Mutational analysis of a nanobody directed at a DUF2262 protein

The target was a DUF2262 domain-containing protein from Pseudoglutamicibacter cumminsii: MNYEFHDFETLVEIPGEGQVRLILSDDLDAAYAPLSPEMTARIAEALEKAPEWLAVARQRIREEFPDGEEPELTSVCVLSEPPEPLRFGVSFWLAEDRDHGRGLQFAATETEGYTVVEYGGAEVAFY

The starting nanobody, numbered sequentially and not by an antibody scheme, was: QVQLQESGGGLVQAGGSLRLSCTVSGRTFRAFDMGWFRQAAGKGREFVAAMRWSSGRTYHTDSVKGRFTISKDSAKNTMYLQMNSLKPEDTAVYYCAHGFLYDPRNDEYFGPNWGQGTQVTVSS

Predicted starting complex, target first:
């Protein structure tokens, strides 16, 4: 559960996806200091729940590309810090749009999972 | 919301030098790489060089190491590619990119923001 960031990023293991880039938005105070225990714990929880939000993300991409190949997760970007609710972005490579990929932003709800709050090209994951 | 504008391309004889510039405006993400890609006629786009904007750390593809140097002027939000000892094989359209991502499974770079390109032609 310890994350050591260099240049705002580190590699993490995500179940079923292998190693993926974990990025802190440079808009966060947390990106410039050691993570608080609260910040660390909520990142770890989101990564452990990756099967849940990956299913949501891939279904959203499938709405645009119904016959497409499985999108490949490339990064997870943390977009908020306490006391704000968790918000994070995810980026994907796709065979169907190899130049731009796709990105989504999620807002975590208390007990009811993850809501897609933005969808677009991969840049959406970071802004 | 990022705008990229390249300049500095042109025609040069083998062994010569050129310096490309890429001016960045709009909202940027400081932790991301900026870089140069090139595309020769009839070929795919290939990675040339990149820089992590926050640290200034640089990377170059093997075929340009020692000949090309990437640098920045943070006050002008401008990235440069100094190209020395140019060869006919370097002939291509050179694209500036911001916030590009890498997919190791497919060995591909992709990203949200690309410039319009500037032609570099190296004559023998």
């Amino acid at each position: 559960m310890n994350y050591e960031f260099h240049d705002f990023e580190t590699l993490v293991e995500i179940p079923g996806e292998g190693q993926v880039r974990l990025i802190l938005s440079d808009d966060l105070d947390a990106a410039y200091a050691p993570l608080s225990p609260e910040m660390t714990a909520r990142i770890a929880e989101a990564l452990e729940k990756a099967p849940e939000w990956l299913a949501v993300a891939r279904q959203r991409i499938r709405e645009e590309f119904p016959d497409g190949e499985e999108p490949e997760l490339t990064s997870v970007c943390v977009l908020s810090e306490p006391p704000e609710p968790l918000r994070f972005g995810v980026s994907f490579w796709l065979a169907e749009d190899r130049d731009h990929g796709r990105g989504l932003q999620f807002a975590a709800t208390e007990t009811e999972g993850y809501t897609v709050v933005e969808y677009g090209g991969a840049e959406v994951a970071f802004y | 919301q990022v705008q990229l504008q390249e300049s500095g391309g042109g025609l040069v004889q083998a062994g010569g030098s050129l310096r490309l510039s890429c001016t960045v405006s709009g909202r940027t993400f400081r932790a991301f790489d900026m870089g140069w890609f090139r595309q020769a006629a009839g070929k795919g786009r290939e990675f040339v060089a990149a820089m992590r904007w926050s640290s200034g750390r640089t990377y170059h593809t093997d075929s340009v190491k020692g000949r090309f140097t990437i640098s920045k002027d943070s006050a002008k939000n401008t990235m440069y590619l100094q190209m020395n000892s140019l060869k006919p094989e370097d002939t291509a359209v050179y694209y500036c990119a911001h916030g590009f991502l890498y997919d190791p499974r497919n060995d591909e770079y992709f990203g949200p923001n690309w410039g319009q390109g500037t032609q570099v032609t190296v004559s023998s």

All structures and effects reported here were predicted, not measured, and real binding may differ.

The first candidate combined R52S in CDR2 with L101A in CDR3 and was expected to reduce affinity greatly. In the starting template, Arg52 formed a salt bridge with target Glu9 and a hydrogen bond to the backbone of target Asp7, while Leu101 lay against target Phe126. With both side chains shortened, no reliable complex was predicted, and the loss could not be assigned to either mutation.

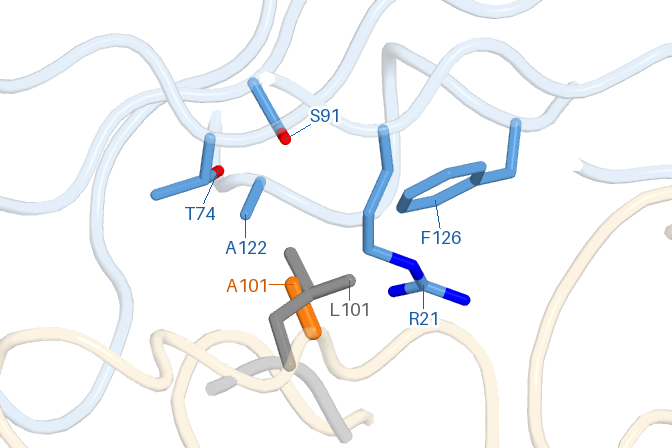
L101A near target Arg21 and Phe126, with the old side chain in gray, the new in orange and target residues in blue. Only one of the repeated predictions is pictured each time, with dashes for its possible hydrogen bonds; some don't hold up in repeat predictions, and the text doesn't count them.

D103A, in CDR3, was computed to be strongly unfavorable. Asp103 had rested against target Glu72 and Trp93. Removing a carboxylate so close to another might have relieved repulsion, yet the nanobody could no longer be placed with confidence, a result the contacts did not explain.

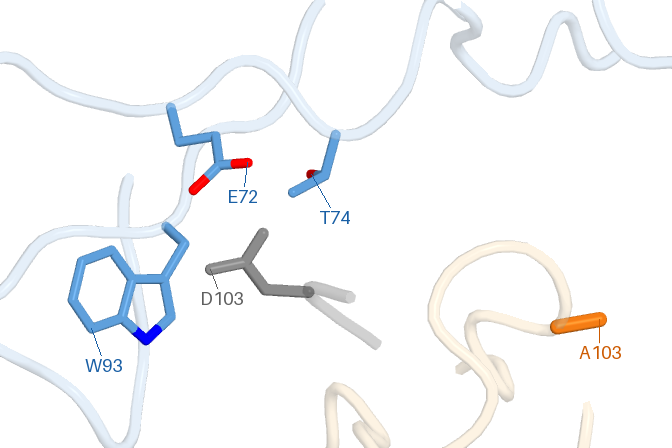
D103A laid onto the template's pose, beside target Glu72, Thr74 and Trp93.

Pairing F32L in CDR1 with D103L was also expected to reduce affinity sharply. Phe32 had made nonpolar contact with target Ile23 and Phe126. Although leucine offered a hydrophobic surface at both mutated positions, no dependable binding mode emerged, and the starting design remained the template.

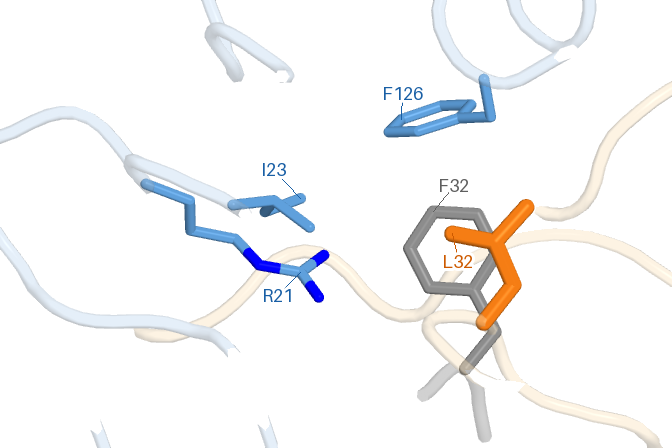
F32L with target Arg21, Ile23 and Phe126.

The single mutation L101E was expected to enhance affinity. Leucine had contacted only target Phe126. Glutamate preserved that contact and added a salt bridge to target Arg21 and hydrogen bonds to target Thr74, Ser75 and Ser91. A site lined with a positive charge and hydroxyl groups probably suited a carboxylate better than a hydrocarbon. This candidate became the template.

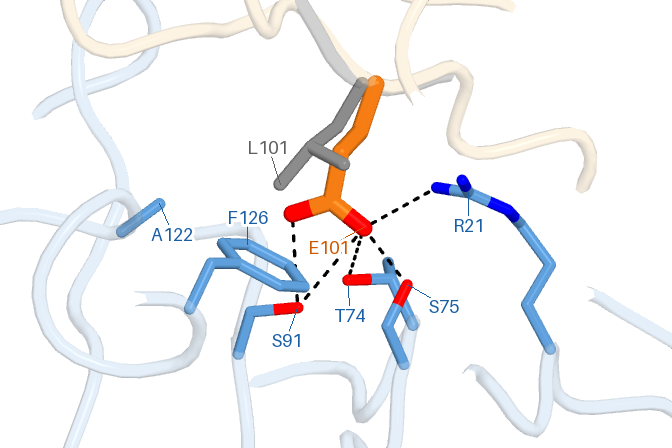
L101E among target Arg21, Thr74, Ser75, Ser91 and Phe126.

The next candidate carried N106Y and E108G in CDR3 and was computed to be highly unfavorable. Asn106 and Glu108 had both lain against target Trp93, and Glu108 had also formed a hydrogen bond to it and a salt bridge with target Arg98. The prediction gave no trustworthy arrangement of the chains. Loss of the charge pair, added flexibility from glycine or crowding by tyrosine could each have contributed.

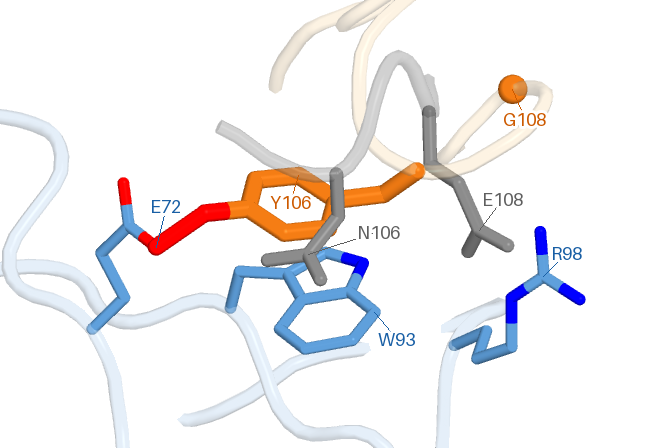
N106Y and E108G beside target Glu72, Trp93 and Arg98.

D103A together with G111A, both in CDR3, was expected to enhance affinity substantially. Asp103 had touched target Thr74 and Trp93 in this template, and alanine retained only the tryptophan contact. Ala111 kept the backbone hydrogen bond that glycine had made with target Asp99. Elsewhere in the loop, Arg105 and Asn106 gained backbone hydrogen bonds to target Glu72 and Phe110 reached target His100, although Glu108 lost its hydrogen bond to target Trp93.

These changes suggested that CDR3 had settled into a better fit, perhaps because alanine restricts the backbone more than glycine does. D103A alone had fared very poorly in the starting design, so its effect apparently depended on Glu101, Ala111 or both. Neither new mutation could be credited separately, and both joined L101E in the template.

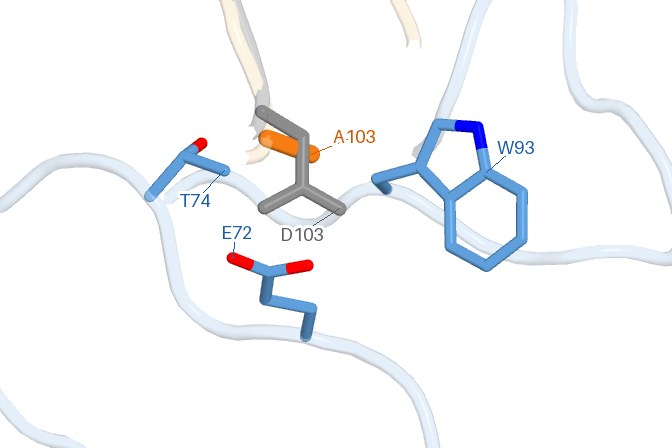
D103A with target Glu72, Thr74 and Trp93.

R30N in CDR1 with R52Q in CDR2 was computed to be unfavorable. Asn30 stayed against target Phe8 but gave up the packing and backbone hydrogen bond that Arg30 had made with target Asp26. Gln52 replaced the salt bridge to target Glu9 with a hydrogen bond and no longer engaged target Asp7, which also lost its hydrogen bond from nanobody Ser55. Shorter, neutral amides seemed a poorer match for this acidic surface, and the template kept both arginines.

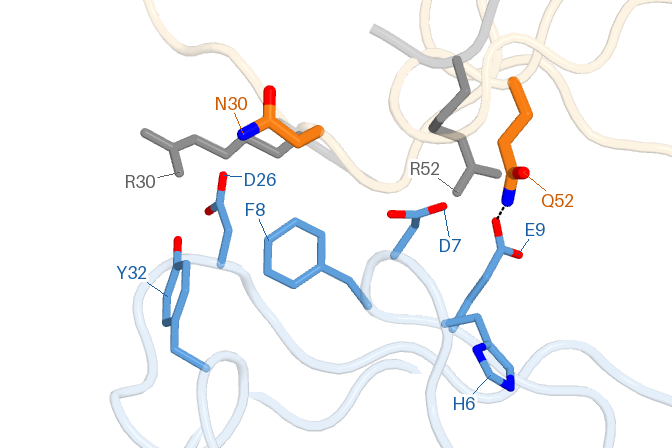
R30N and R52Q near target Asp7, Phe8, Glu9 and Asp26.

A candidate bearing E101A and A103N was expected to reduce affinity severely. Ala101 only grazed target Arg21, and the glutamate's polar network disappeared. Asn103 remained against target Trp93 and gained a hydrogen bond to target Glu72, but nanobody Arg105 lost its backbone bond to that residue, and nanobody Arg30 ceased to pack against target Phe8 and Asp26. Removal of the carboxylate was a plausible cause, although a contribution from Asn103 could not be excluded.

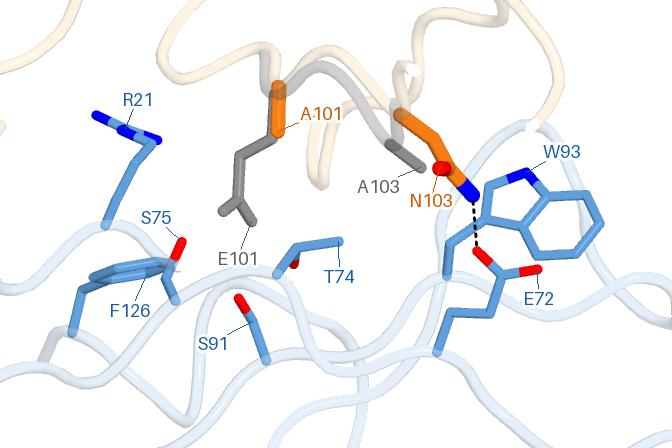
E101A and A103N with target Arg21, Glu72, Ser75, Ser91 and Trp93.

The CDR3 mutations E108L and F110L were together computed to be very unfavorable. Glu108 had paired with target Arg98 and leaned on target Trp93, while Phe110 had occupied a broad site formed by target Thr74, Phe92, Trp93, Asp99, His100, Gly101 and Ala122. With leucine at both positions, the placement of the nanobody became uncertain. Leucine supplies neither a charge nor a wide, flat ring, and either deficit may have been responsible.

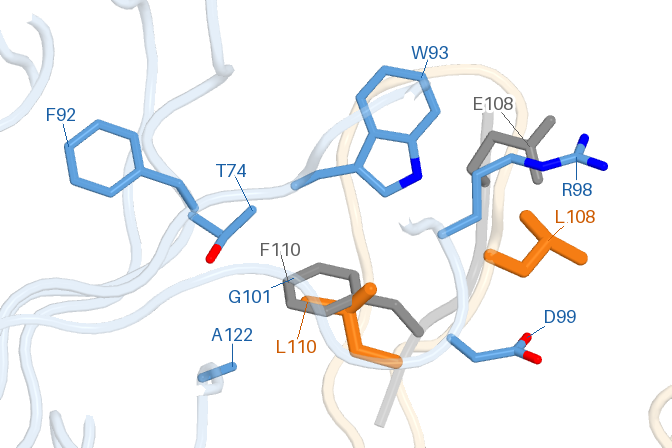
F110L and E108L among target Thr74, Phe92, Trp93, Arg98 and Asp99.

F32L on its own was computed to be essentially neutral. Leucine contacted target Phe126 as phenylalanine had, while nanobody Phe29 lost contact with target Ile23. A nonpolar side chain without an aromatic ring thus appeared sufficient at position 32, but in the absence of a gain the template retained Phe32.

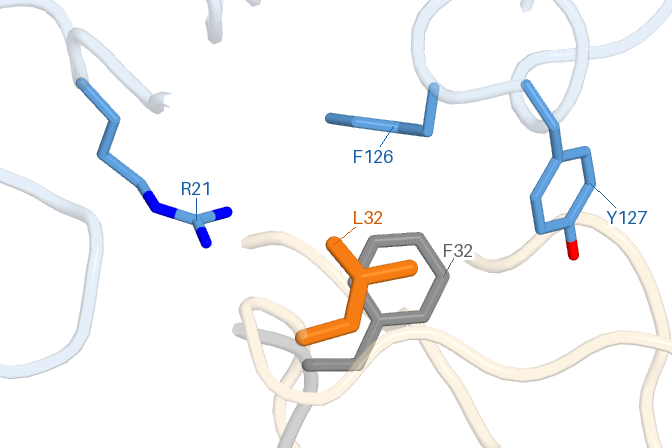
F32L beside target Arg21, Phe126 and Tyr127.

Near the end of CDR3, P112A was expected to reduce affinity. Alanine met target Glu123 just as proline had, so the differences lay elsewhere. Nanobody Phe29 parted from target Ile23 and nanobody Phe110 from target His100, while the framework residue Trp114 came to rest against target Asp99. Alanine has neither proline's rigid ring nor the reach to make new contacts in compensation, which may have accounted for the decline.

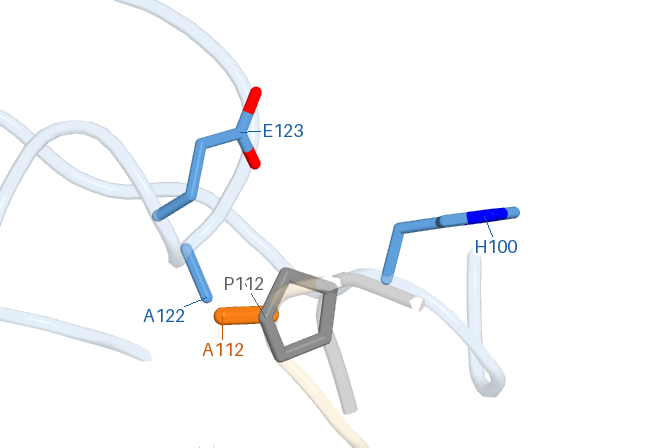
P112A with target His100, Ala122 and Glu123.

For R27K in CDR1 with S55F in CDR2, the computed effect was unfavorable. Lys27 preserved the packing and backbone hydrogen bond with target Tyr127 but, despite its positive charge, lost the salt bridge to target Asp27. Phe55 exchanged serine's hydrogen bond to target Asp7 for packing against target Asp7 and Phe8. Nanobody Trp114 similarly traded its hydrogen bond with target Asp99 for packing, and nanobody Phe29 and Phe110 lost touch with target Ile23 and Ala122, respectively. The added packing apparently did not repay these losses, although the share of each mutation was unresolved.

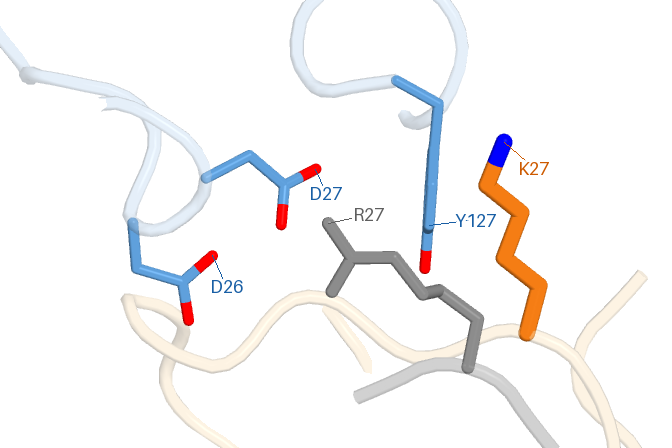
R27K near target Asp26, Asp27 and Tyr127.

P112L was expected to leave affinity about the same. Leucine kept the contact with target Glu123 and extended to target Ala122 and Phe126, while nanobody Trp114 gained packing against target Asp99 and His100. Its greater surface may have offset the loss of proline in a way that alanine could not. Pro112 nevertheless stayed in the template.

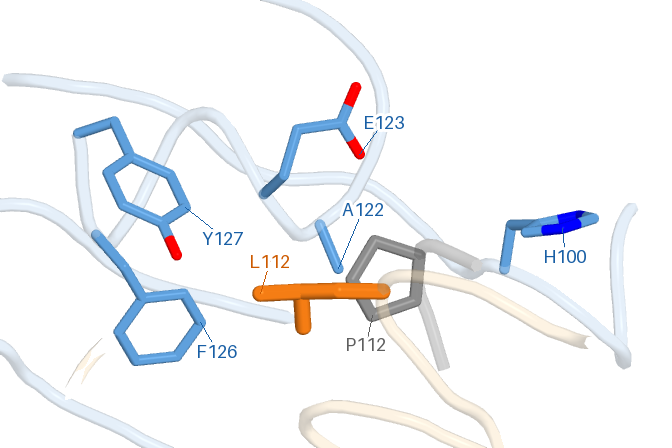
P112L beside target Ala122, Glu123 and Phe126.

The combination of R27Y and P112H was computed to be neither favorable nor unfavorable. Tyr27 merely brushed target Tyr127, giving up arginine's backbone hydrogen bond to that residue and its salt bridge with target Asp27. His112, like leucine, reached target Ala122 and Phe126 as well as Glu123, and nanobody Trp114 again settled against target Asp99 and His100. A gain at one site may have balanced a loss at the other, or both may have mattered little. Neither mutation was carried forward.

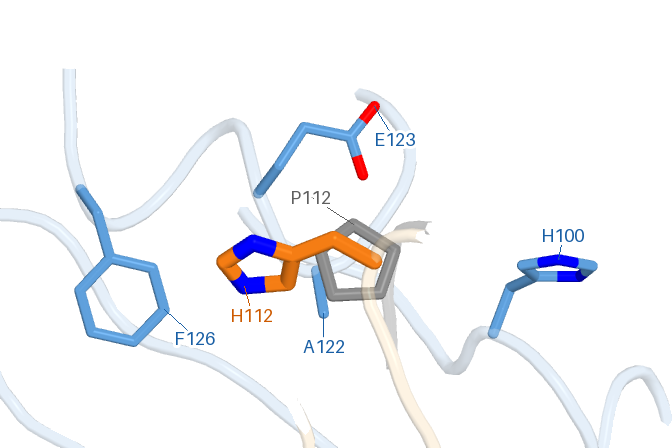
P112H with target His100, Ala122, Glu123 and Phe126.

With E101S, a reduction in affinity was expected. Serine made only marginal contact with target Arg21, Thr74 and Ser75, in place of glutamate's salt bridge and hydrogen bonds. In CDR1, Phe29 also lost its packing against target Ile23 and Ser25, and Arg30 against target Asp26. Polarity alone seemed insufficient at a site that probably called for both length and negative charge.

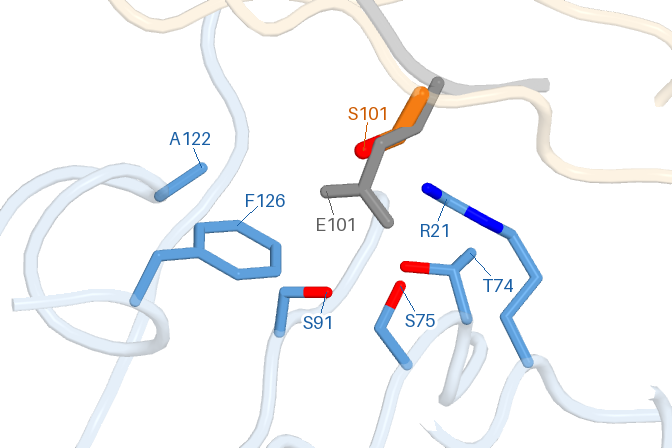
E101S among target Arg21, Thr74, Ser75 and Ser91.

The charge reversal E101K was computed to be strongly unfavorable, and no convincing complex was obtained. In the template's arrangement, lysine would have brought a positive charge toward target Arg21, where glutamate had formed a salt bridge. Replacing attraction with repulsion was a likely reason that it fared worse than serine.

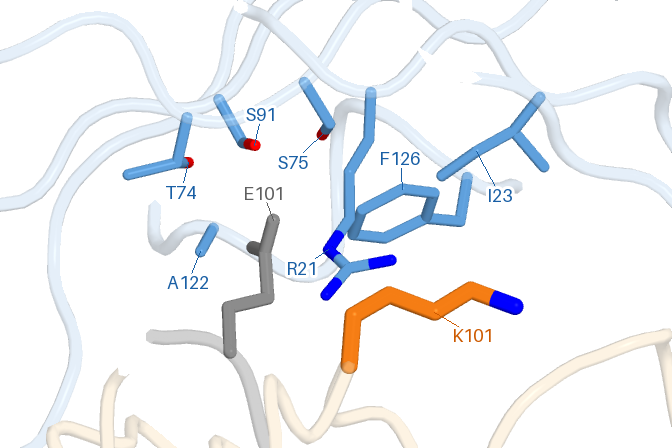
E101K with target Arg21, Thr74, Ser75, Ser91 and Phe126.

A111K was expected to reduce affinity drastically. Ala111 had bonded to target Asp99 through the backbones of the two residues, and with lysine the chains could not be reliably positioned. Although nearby acidic residues might have attracted a positive charge, the close approach of the backbones perhaps left room only for a small side chain such as that of alanine.

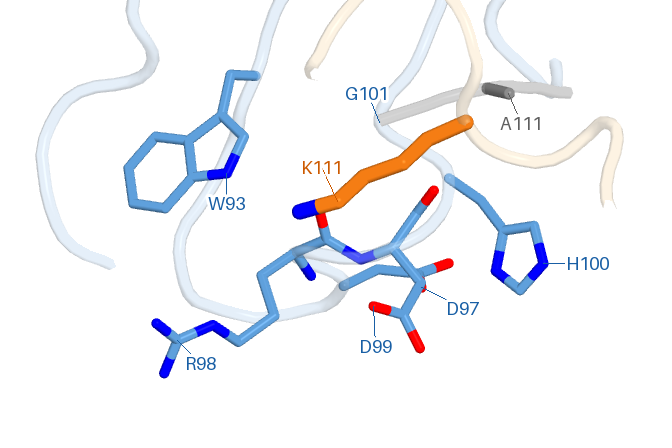
A111K laid onto the template's pose, near target Asp97, Arg98, Asp99 and His100.

The best design overall was the template carrying L101E, D103A and G111A. Its interface was predicted with confidence, and its expected affinity was far higher than that of the starting nanobody. Its sequence was: QVQLQESGGGLVQAGGSLRLSCTVSGRTFRAFDMGWFRQAAGKGREFVAAMRWSSGRTYHTDSVKGRFTISKDSAKNTMYLQMNSLKPEDTAVYYCAHGFEYAPRNDEYFAPNWGQGTQVTVSS

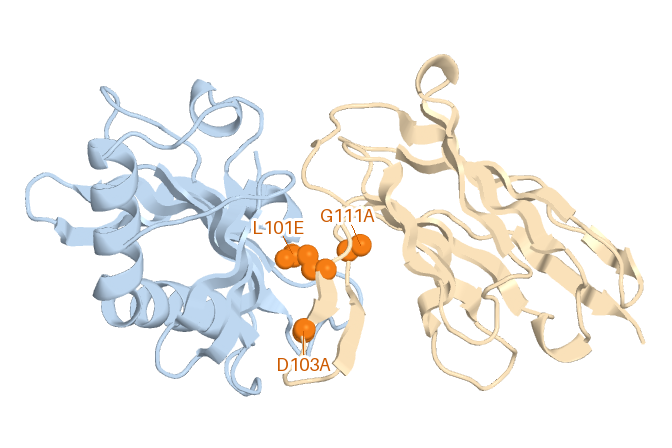
The whole final complex, with the target in pale blue, the nanobody in pale orange and the side chains introduced by L101E, D103A and G111A as orange spheres.

Taken together, the predictions favored a nanobody anchored through CDR3. The clearest preference was for glutamate at position 101, where it paired with target Arg21 and bonded to target Thr74, Ser75 and Ser91; leucine, serine and especially lysine were inferior. With that glutamate present, alanines at positions 103 and 111 were favored as a pair. The preferred loop also retained Asn106 against target Glu72 and Trp93, an acidic Glu108 facing target Arg98, and an aromatic Phe110 in the broad site beside target Trp93, although these residues were only ever mutated in pairs.

Outside CDR3, the predictions favored keeping arginines at positions 30 and 52 against the acidic surface of target Asp7, Glu9 and Asp26, again on the evidence of paired mutations, while the case for Arg27 was mixed. Nanobody Phe29 packed extensively but was never varied. Position 32 tolerated either phenylalanine or leucine, and position 112 accepted proline or a side chain large enough to reach target Ala122 and Phe126. The changes they argued against were a short or positive side chain at 101, lysine at 111, alanine at 112, and combinations that removed the salt bridges made by nanobody Arg52 or Glu108.